# Design review: a two-helix minibinder against an AMP-binding enzyme C-terminal domain

The most distinctive feature of this site is a tryptophan exposed on a strand of the target, offering a broad aromatic face beside other apolar side chains. The target is the AMP-binding enzyme C-terminal domain-containing protein from Bilateria, and the sequence used may be one domain of it.

Target sequence: MLKVDYHDAVFVVGALDETLILRGMRYHPIDIENSVMRAHKRIAECAVFTWTNLLVVVAELDGPETEALDLVALITNTVLEEHHLIVGIVVIADPGTVPINSRGEKQRMHLRDGFLADQLDPIYVAYNM

That tryptophan is W51. Near it lie L54, F115, L116 and M129, with T52 and N53 in the adjoining loop. Elsewhere the site turns acidic, with E65, D94, D118 and D121, and the strand from I123 to Y127 runs through it.

The binder was a 63-residue minibinder that met the target mainly through two helices.

Starting binder: DEKRLRRLKRKKVQLESLMEFIRKNEGHFEYFFSEEDIEAIKEHLERKMERIEKLLEELEKSQ

The predicted pose of the binder on its target:
């Protein structure tokens, strides 16, 4: 994980929270999120995290709820084609679901905790297993 | 809320199907997932199902 050398205290920067580890490989969530955001104009926000070696994509749908299924397929295919990653869970949610602090930083671990505690109210959840 | 009820019913059907698929194909899943990951996923799905059933019961009683 992060190594602290024998010098002064190393900042534990957001890089630790911004790095996904899947099967020992490192990925940056912002790269995946940007790919998803570019795929469809009605995706208002996107955040990714990992759980049990599953990549989880949460996408906010600013549009008709009936588009949720089409977004699942689009997101899954986009991430596979651009990053060669299989998305394990796709969460389609209402706008405002992704917590963002006053500095504009996505709170991915808070989102993860909310998802696992069933505290989100998503439009649709796809389990690609 | 009618929108919330519809979302919960859809989620319940989806989870029931997924849980049955995992149960019937457990040997196949052990080929791709560690035993620990499979158990975590099963526990997660079970908790979501229990919560959905409780919420549906509460909403149906309010009728």
């Amino acid at each position: 994980m992060l190594k602290v050398d024998y010098h002064d205290a190393v900042f534990v920067v957001g890089a630790l929270d911004e790095t996904l580890i899947l099967r020992g490989m490192r990925y940056h969530p912002i790269d995946i999120e940007n790919s998803v955001m570019r795929a469809h104009k009605r995706i208002a926000e996107c955040a990714v995290f990992t759980w049990t070696n599953l990549l989880v994509v949460v996408a906010e749908l600013d549009g008709p709820e009936t588009e949720a299924l089409d977004l699942v397929a689009l997101i899954t295919n986009t991430v596979l084609e651009e990053h060669h990653l299989i998305v394990g869970i796709v969460v389609i949610a209402d706008p405002g679901t992704v917590p963002i602090n006053s500095r504009g930083e996505k709170q991915r671990m808070h989102l993860r905790d909310g998802f696992l505690a069933d505290q989100l109210d998503p439009i649709y959840v796809a389990y690609n297993m | 809320d009618e929108k919330r009820l519809r979302r919960l019913k859809r989620k319940k059907v989806q989870l029931e199907s997924l849980m049955e698929f995992i149960r019937k194909n457990e040997g196949h899943f052990e080929y791709f997932f560690s035993e620990e990951d499979i158990e975590a996923i099963k526990e997660h799905l079970e908790r979501k199902m229990e919560r959905i059933e409780k919420l549906l019961e509460e909403l149906e009683k309010s009728q």

Structures and outcomes here were all computed, and no experiment has yet checked any of them. Each trial was compared with the parent sequence, meaning the best design at that point.

## Trial 1: H44F

Probably, H44F left the binder binding the target more tightly, by the model's prediction, and it became the parent sequence. Position 44 is on helix 2. With histidine there, the model settled on no reliable placement, so there were no earlier contacts to compare. Phenylalanine was placed against the target's W51, F115 and L116. A likely reason is that an apolar aromatic ring suits this greasy patch better than the more polar histidine.

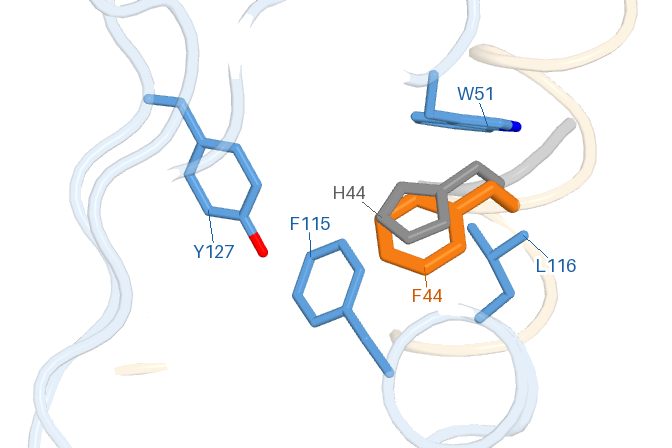
H44F in close-up, with the old side chain gray, the new one orange and target residues W51, F115, L116 and Y127 blue. Throughout, dashed lines are the polar contacts of just the one model drawn; the description keeps to bonds found in a majority of the models.

## Trial 2: D37R

After D37R, the binder was predicted to show a loss in affinity relative to the parent sequence, so aspartate stayed. D37, on helix 2, had rested against the target's T52. With arginine the model gave no dependable placement, leaving no new contacts to read. The substitution reversed the charge and added length, and either may have been unwelcome here.

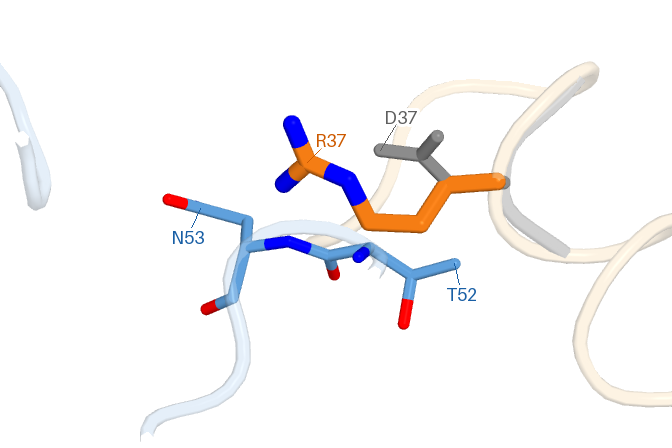
D37R laid onto the earlier design's pose, near target residues T52 and N53.

## Trial 3: R10Y with F44L

Following R10Y and F44L together, this binder was predicted to bind the target more weakly, and neither substitution was kept. On helix 1, R10 had hydrogen-bonded to the backbone of the target's I123 and lain against Y124. On helix 2, F44 had covered W51, F115 and L116. The variant's placement was unreliable. Losing a charged, hydrogen-bonding side chain and an aromatic ring could each have contributed, but the pair cannot be separated here.

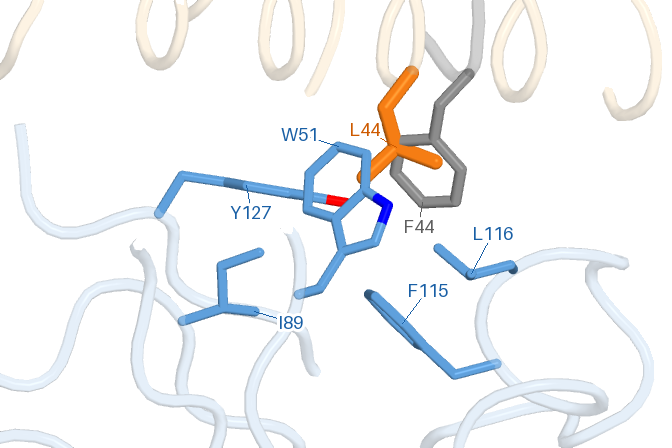
The F44L half of the trial, with target residues W51, I89, F115, L116 and Y127.

## Trial 4: I41S

I41S, compared with the parent sequence, was predicted to reduce affinity for the target by a large margin, and it was dropped. From helix 2, I41 had touched the target's W51, T52 and M129. Serine left the model without a trustworthy placement. Serine is smaller and polar, so it probably could not replace the apolar surface that isoleucine offered.

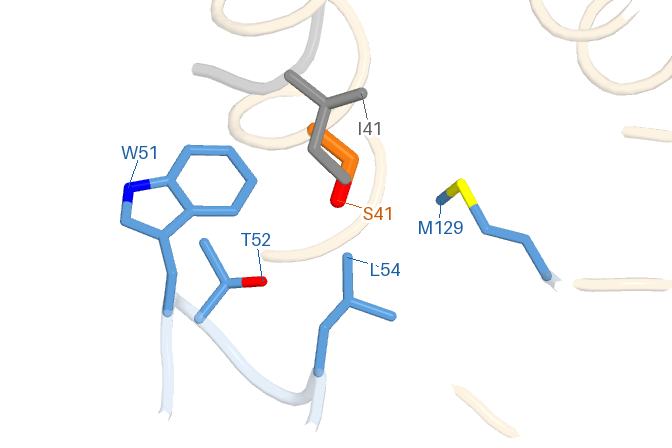
I41S beside target residues W51, T52, L54 and M129.

## Trial 5: K48T

Probably, K48T left the binder binding the target much more tightly, as modelled, and it was carried forward. K48, on helix 2, had formed a salt bridge with the target's D118. Threonine kept contact with D118 but gave up the charge pairing, while the binder's K11, on helix 1, gained a salt bridge with the same aspartate. The lysine at 48 may therefore have been dispensable, though these contacts do not account for so large a gain.

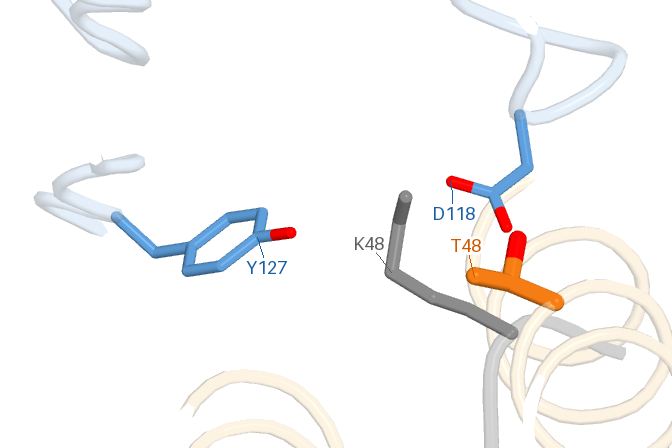
K48T, shown with target residues D118 and Y127.

## Trial 6: D37E

After D37E, the binder was expected to show a loss in affinity relative to the parent sequence, and D37 was retained. The helix 2 side chain touched the target's T52 before and after, and the negative charge was unchanged. What differed was length, so the longer glutamate may simply have fitted less well. The listed contacts do not show why.

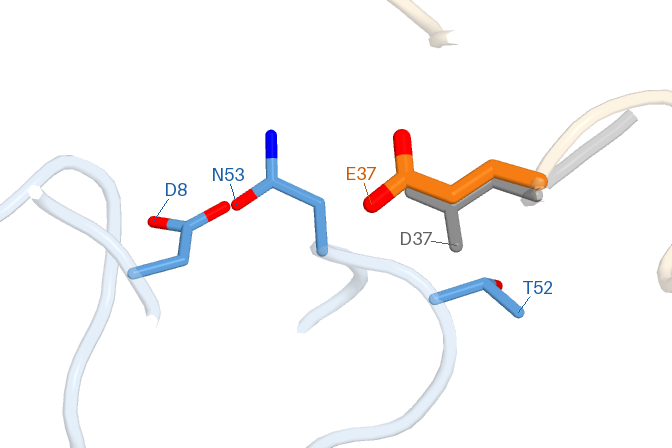
D37E with target residues D8, T52 and N53.

## Trial 7: K11T

Following K11T, this binder was predicted to bind the target far more weakly, and lysine stayed. K11, on helix 1, had held a salt bridge with the target's D118. Threonine made no lasting contact with the target. It is short and uncharged, so the loss of the charge pairing is the likeliest explanation.

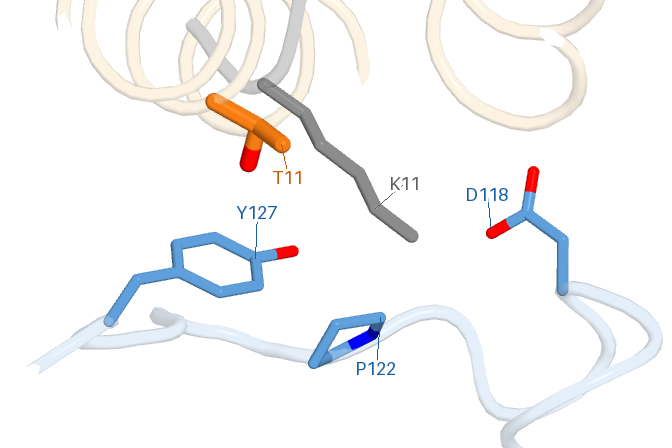
K11T near target residues D118, P122 and Y127.

## Trial 8: Q14Y

Q14Y, compared with the parent sequence, was predicted to reduce affinity for the target severely, and it was not kept. Q14, in the middle of helix 1, had hydrogen-bonded to the backbone of the target's V125. The model found no convincing placement with tyrosine. The ring's bulk may have been too much beside this strand, but without a pose that remains a guess.

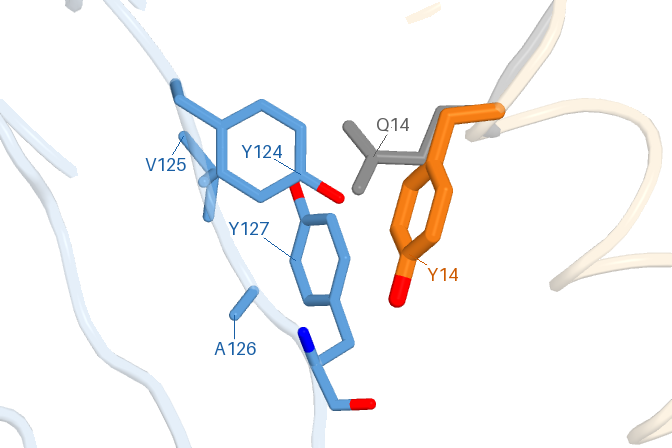
Q14Y laid onto the earlier design's pose, with target residues Y124, V125, A126 and Y127.

## Trial 9: I41F

Probably, I41F left the binder binding the target much less tightly, on the model's estimate, and I41 remained. Phenylalanine still met the target's W51 and M129 from helix 2, but exchanged T52 for L54. Elsewhere R7 gained a salt bridge with D121, while L18 lost M129 and R51 lost its hydrogen bond to the backbone of D118. The new side chain was apolar too, so its greater size may have disturbed the surrounding fit.

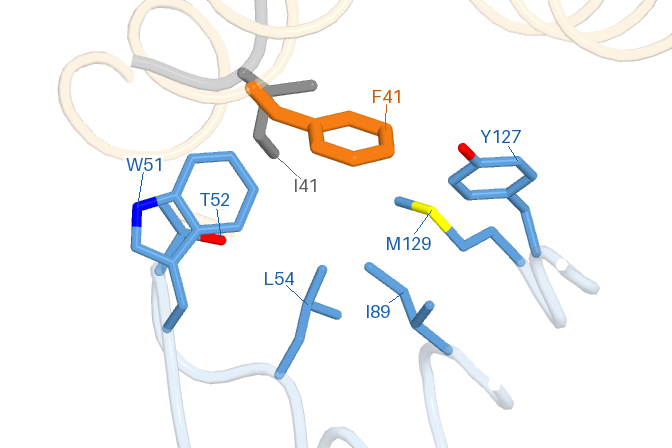
I41F among target residues W51, T52, L54, I89, Y127 and M129.

## Trial 10: K11R

After K11R, the binder was predicted to show a gain in affinity over the parent sequence, which it replaced. On helix 1, lysine's salt bridge with the target's D118 was preserved by arginine, which also lay against P122. Arginine keeps the positive charge and is larger, which may explain the added contact and the benefit.

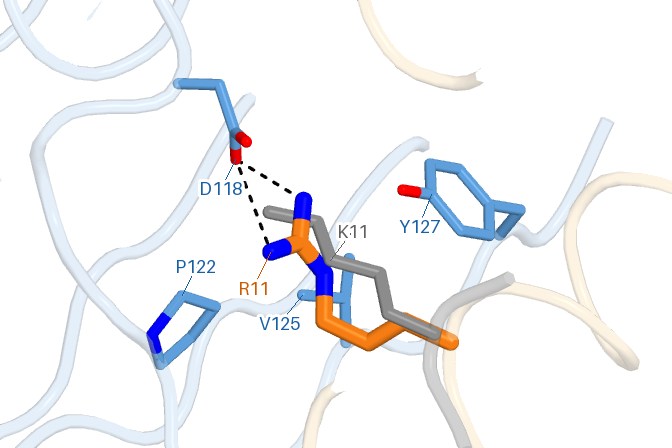
K11R with target residues D118, P122, V125 and Y127.

## Trial 11: R11W with D37E

Following R11W and D37E together, this binder was predicted to bind the target far more weakly, and both were dropped. At 11, on helix 1, tryptophan kept P122 and added V125 and a hydrogen bond to Y127, but lost the salt bridge with D118. At 37, on helix 2, glutamate made only slight contact with T52 and N53. I41 gained M129 and T48 a hydrogen bond to D118, while R51 lost its salt bridge with D118. Lost charge pairing probably mattered, though the trial does not divide the blame.

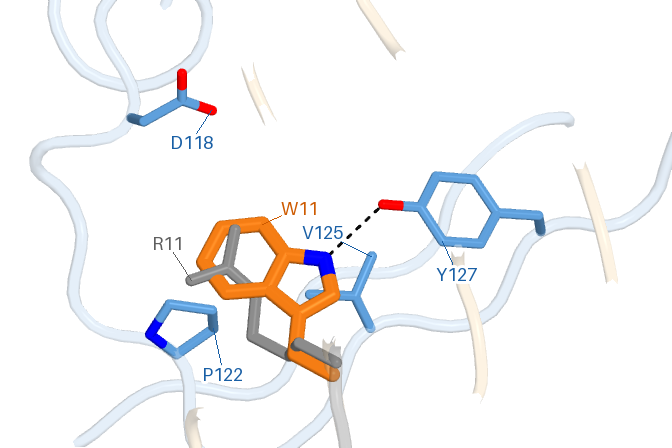
The R11W half of the trial, with target residues D118, P122, V125 and Y127.

## Trial 12: R6Q with D37V

R6Q and D37V together, compared with the parent sequence, were predicted to reduce affinity for the target greatly, and neither was kept. On helix 1, R6 had formed a salt bridge with the target's E65; glutamine, being uncharged, made no lasting contact. On helix 2, V37 still touched T52. I41 shifted from T52 to L54 and M129, R7 gained a hydrogen bond to the backbone of D121, R47 lost one to the backbone of L116, and T48 left D118. Loss of charge at either position may have hurt; their shares are unknown.

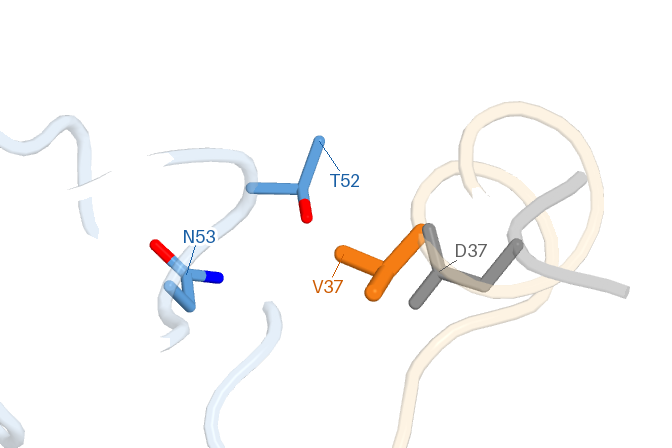
The D37V half of the trial, with target residues T52 and N53.

## Trial 13: K3R

Probably, K3R left the binder binding the target just as tightly, by prediction, and the parent sequence stayed as it was. Near the start of helix 1, both side chains lay against the target's E65, and arginine added a salt bridge. R7 also gained a salt bridge with D121 and a hydrogen bond to its backbone, and I41 gained M129. Since the positive charge was there already, the exchange may have changed little that counted.

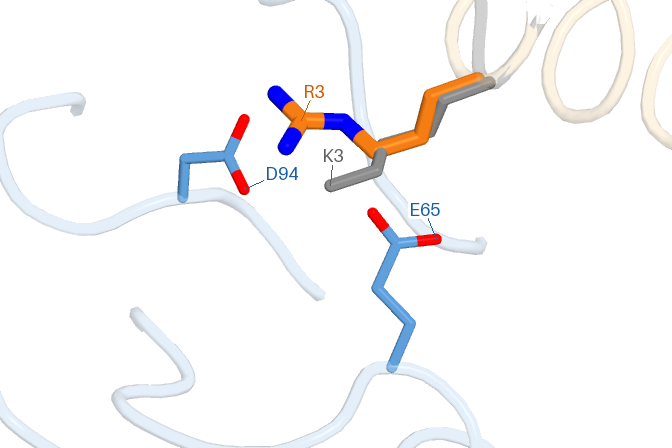
K3R near target residues E65 and D94.

## Trial 14: I41N

After I41N, the binder was predicted to show a large loss in affinity relative to the parent sequence, and isoleucine stayed. From helix 2, I41 had met the target's W51 and T52; asparagine met only M129. R7 gained bonds to D121 and R11 gained V125, but R47 and R51 lost hydrogen bonds to the backbones of L116 and D118, and T48 lost D118. A polar amide was probably a poor substitute for an apolar side chain beside tryptophan.

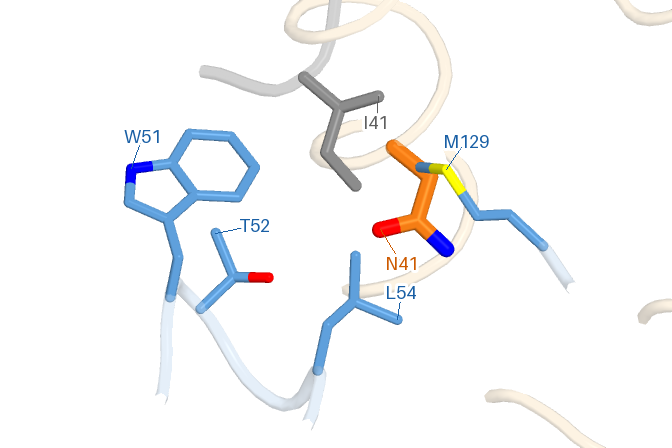
I41N with target residues W51, T52, L54 and M129.

## Trial 15: Q14T with A40E

Following Q14T and A40E together, this binder was predicted to bind the target more strongly, and both entered the parent sequence. On helix 1, Q14 had contacted Y124 and hydrogen-bonded to it and to the backbone of V125; threonine instead touched Y127. On helix 2, A40 had made only marginal contact with W51 and T52, whereas glutamate lay against both and hydrogen-bonded to W51. R7 gained bonds to D121 and I41 gained M129, while T48 lost D118. Glutamate's longer, polar side chain may have helped, but the trial does not isolate either substitution.

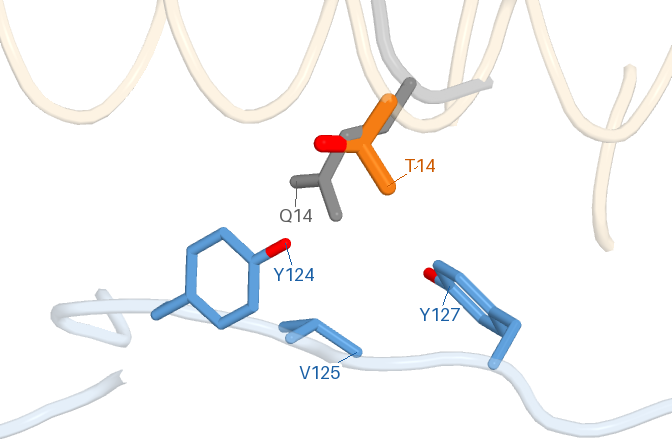
The Q14T half of the trial, with target residues Y124, V125 and Y127.

## Trial 16: F44L

F44L, compared with the parent sequence, was predicted to reduce affinity for the target, so F44 was retained. On helix 2, leucine still touched the target's W51, F115 and L116. I41 gained L54 and L45 gained Y127, but R7 lost its bonds to D121 and E40 its hydrogen bond to W51. Leucine is apolar but lacks an aromatic ring, which may be what this patch missed.

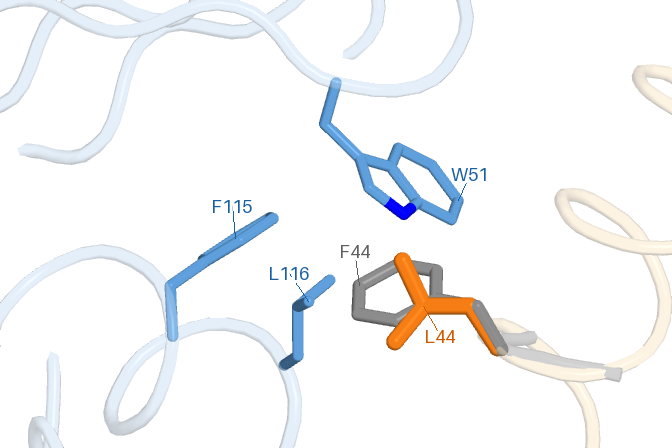
F44L, with the old binder laid onto the new pose, near target residues W51, F115 and L116.

## Trial 17: K3R

Probably, K3R left the binder binding the target about as tightly as before, according to the model, and K3 stayed. On helix 1, lysine and arginine alike rested against the target's E65, this time with no new salt bridge. H28 gained a hydrogen bond to the backbone of M129. The retained positive charge is again a plausible reason for parity.

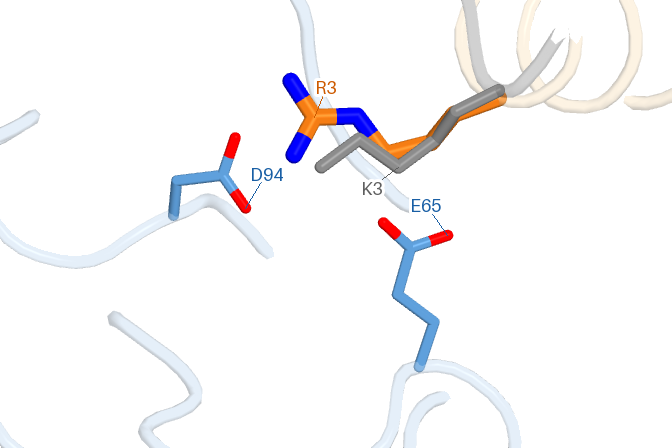
K3R with target residues E65 and D94.

## The best design and what the target wants

The best design was the parent sequence from trial 15, carrying H44F, K48T, K11R, Q14T and A40E. It was predicted to bind far better than the starting binder, with a confidently modelled interface.

Final binder: DEKRLRRLKRRKVTLESLMEFIRKNEGHFEYFFSEEDIEEIKEFLERTMERIEKLLEELEKSQ

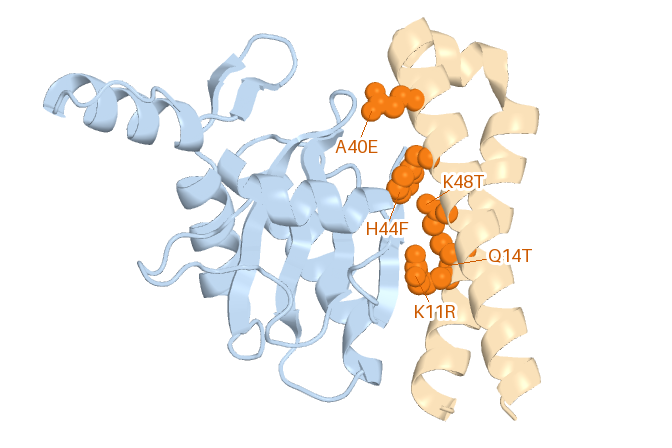
The whole final complex, with the target pale blue, the binder pale orange and the side chains that differ from the start shown as orange spheres.

Around the target's W51, the predictions favored apolar side chains of particular shapes. Position 44 did best with phenylalanine: histidine and leucine both ranked lower. Position 41 called for isoleucine, since serine, asparagine and phenylalanine were all predicted to be much worse; being apolar was not enough. Beside them, E40 reached W51 and T52, but its value was never separated from that of Q14T.

Against the acidic part of the target, position 11 favored a positive charge that could pair with D118, with arginine ahead of lysine and threonine far behind. R51 also paired with D118 in the final model, and R7 with E65, D94 and D121. Position 3 accepted lysine or arginine equally. R6 is best left alone, although its one replacement was tested only alongside D37V. Positive charge was not needed everywhere: threonine outranked lysine at 48.

Position 37 favored aspartate, which met T52 and N53 in the final model. Arginine and glutamate each ranked lower alone, and valine did so in a pair. At position 14, tyrosine is one to avoid, while threonine was acceptable at least in company with E40. R10, which lay against L69 and Y124, was changed only together with F44, so its own importance remains open.

For a next design, the predictions favor keeping F44 and I41 on the apolar patch, R11 opposite D118 and D37 by the T52 loop, and avoiding polar replacements at 41 or the loss of charge at 11.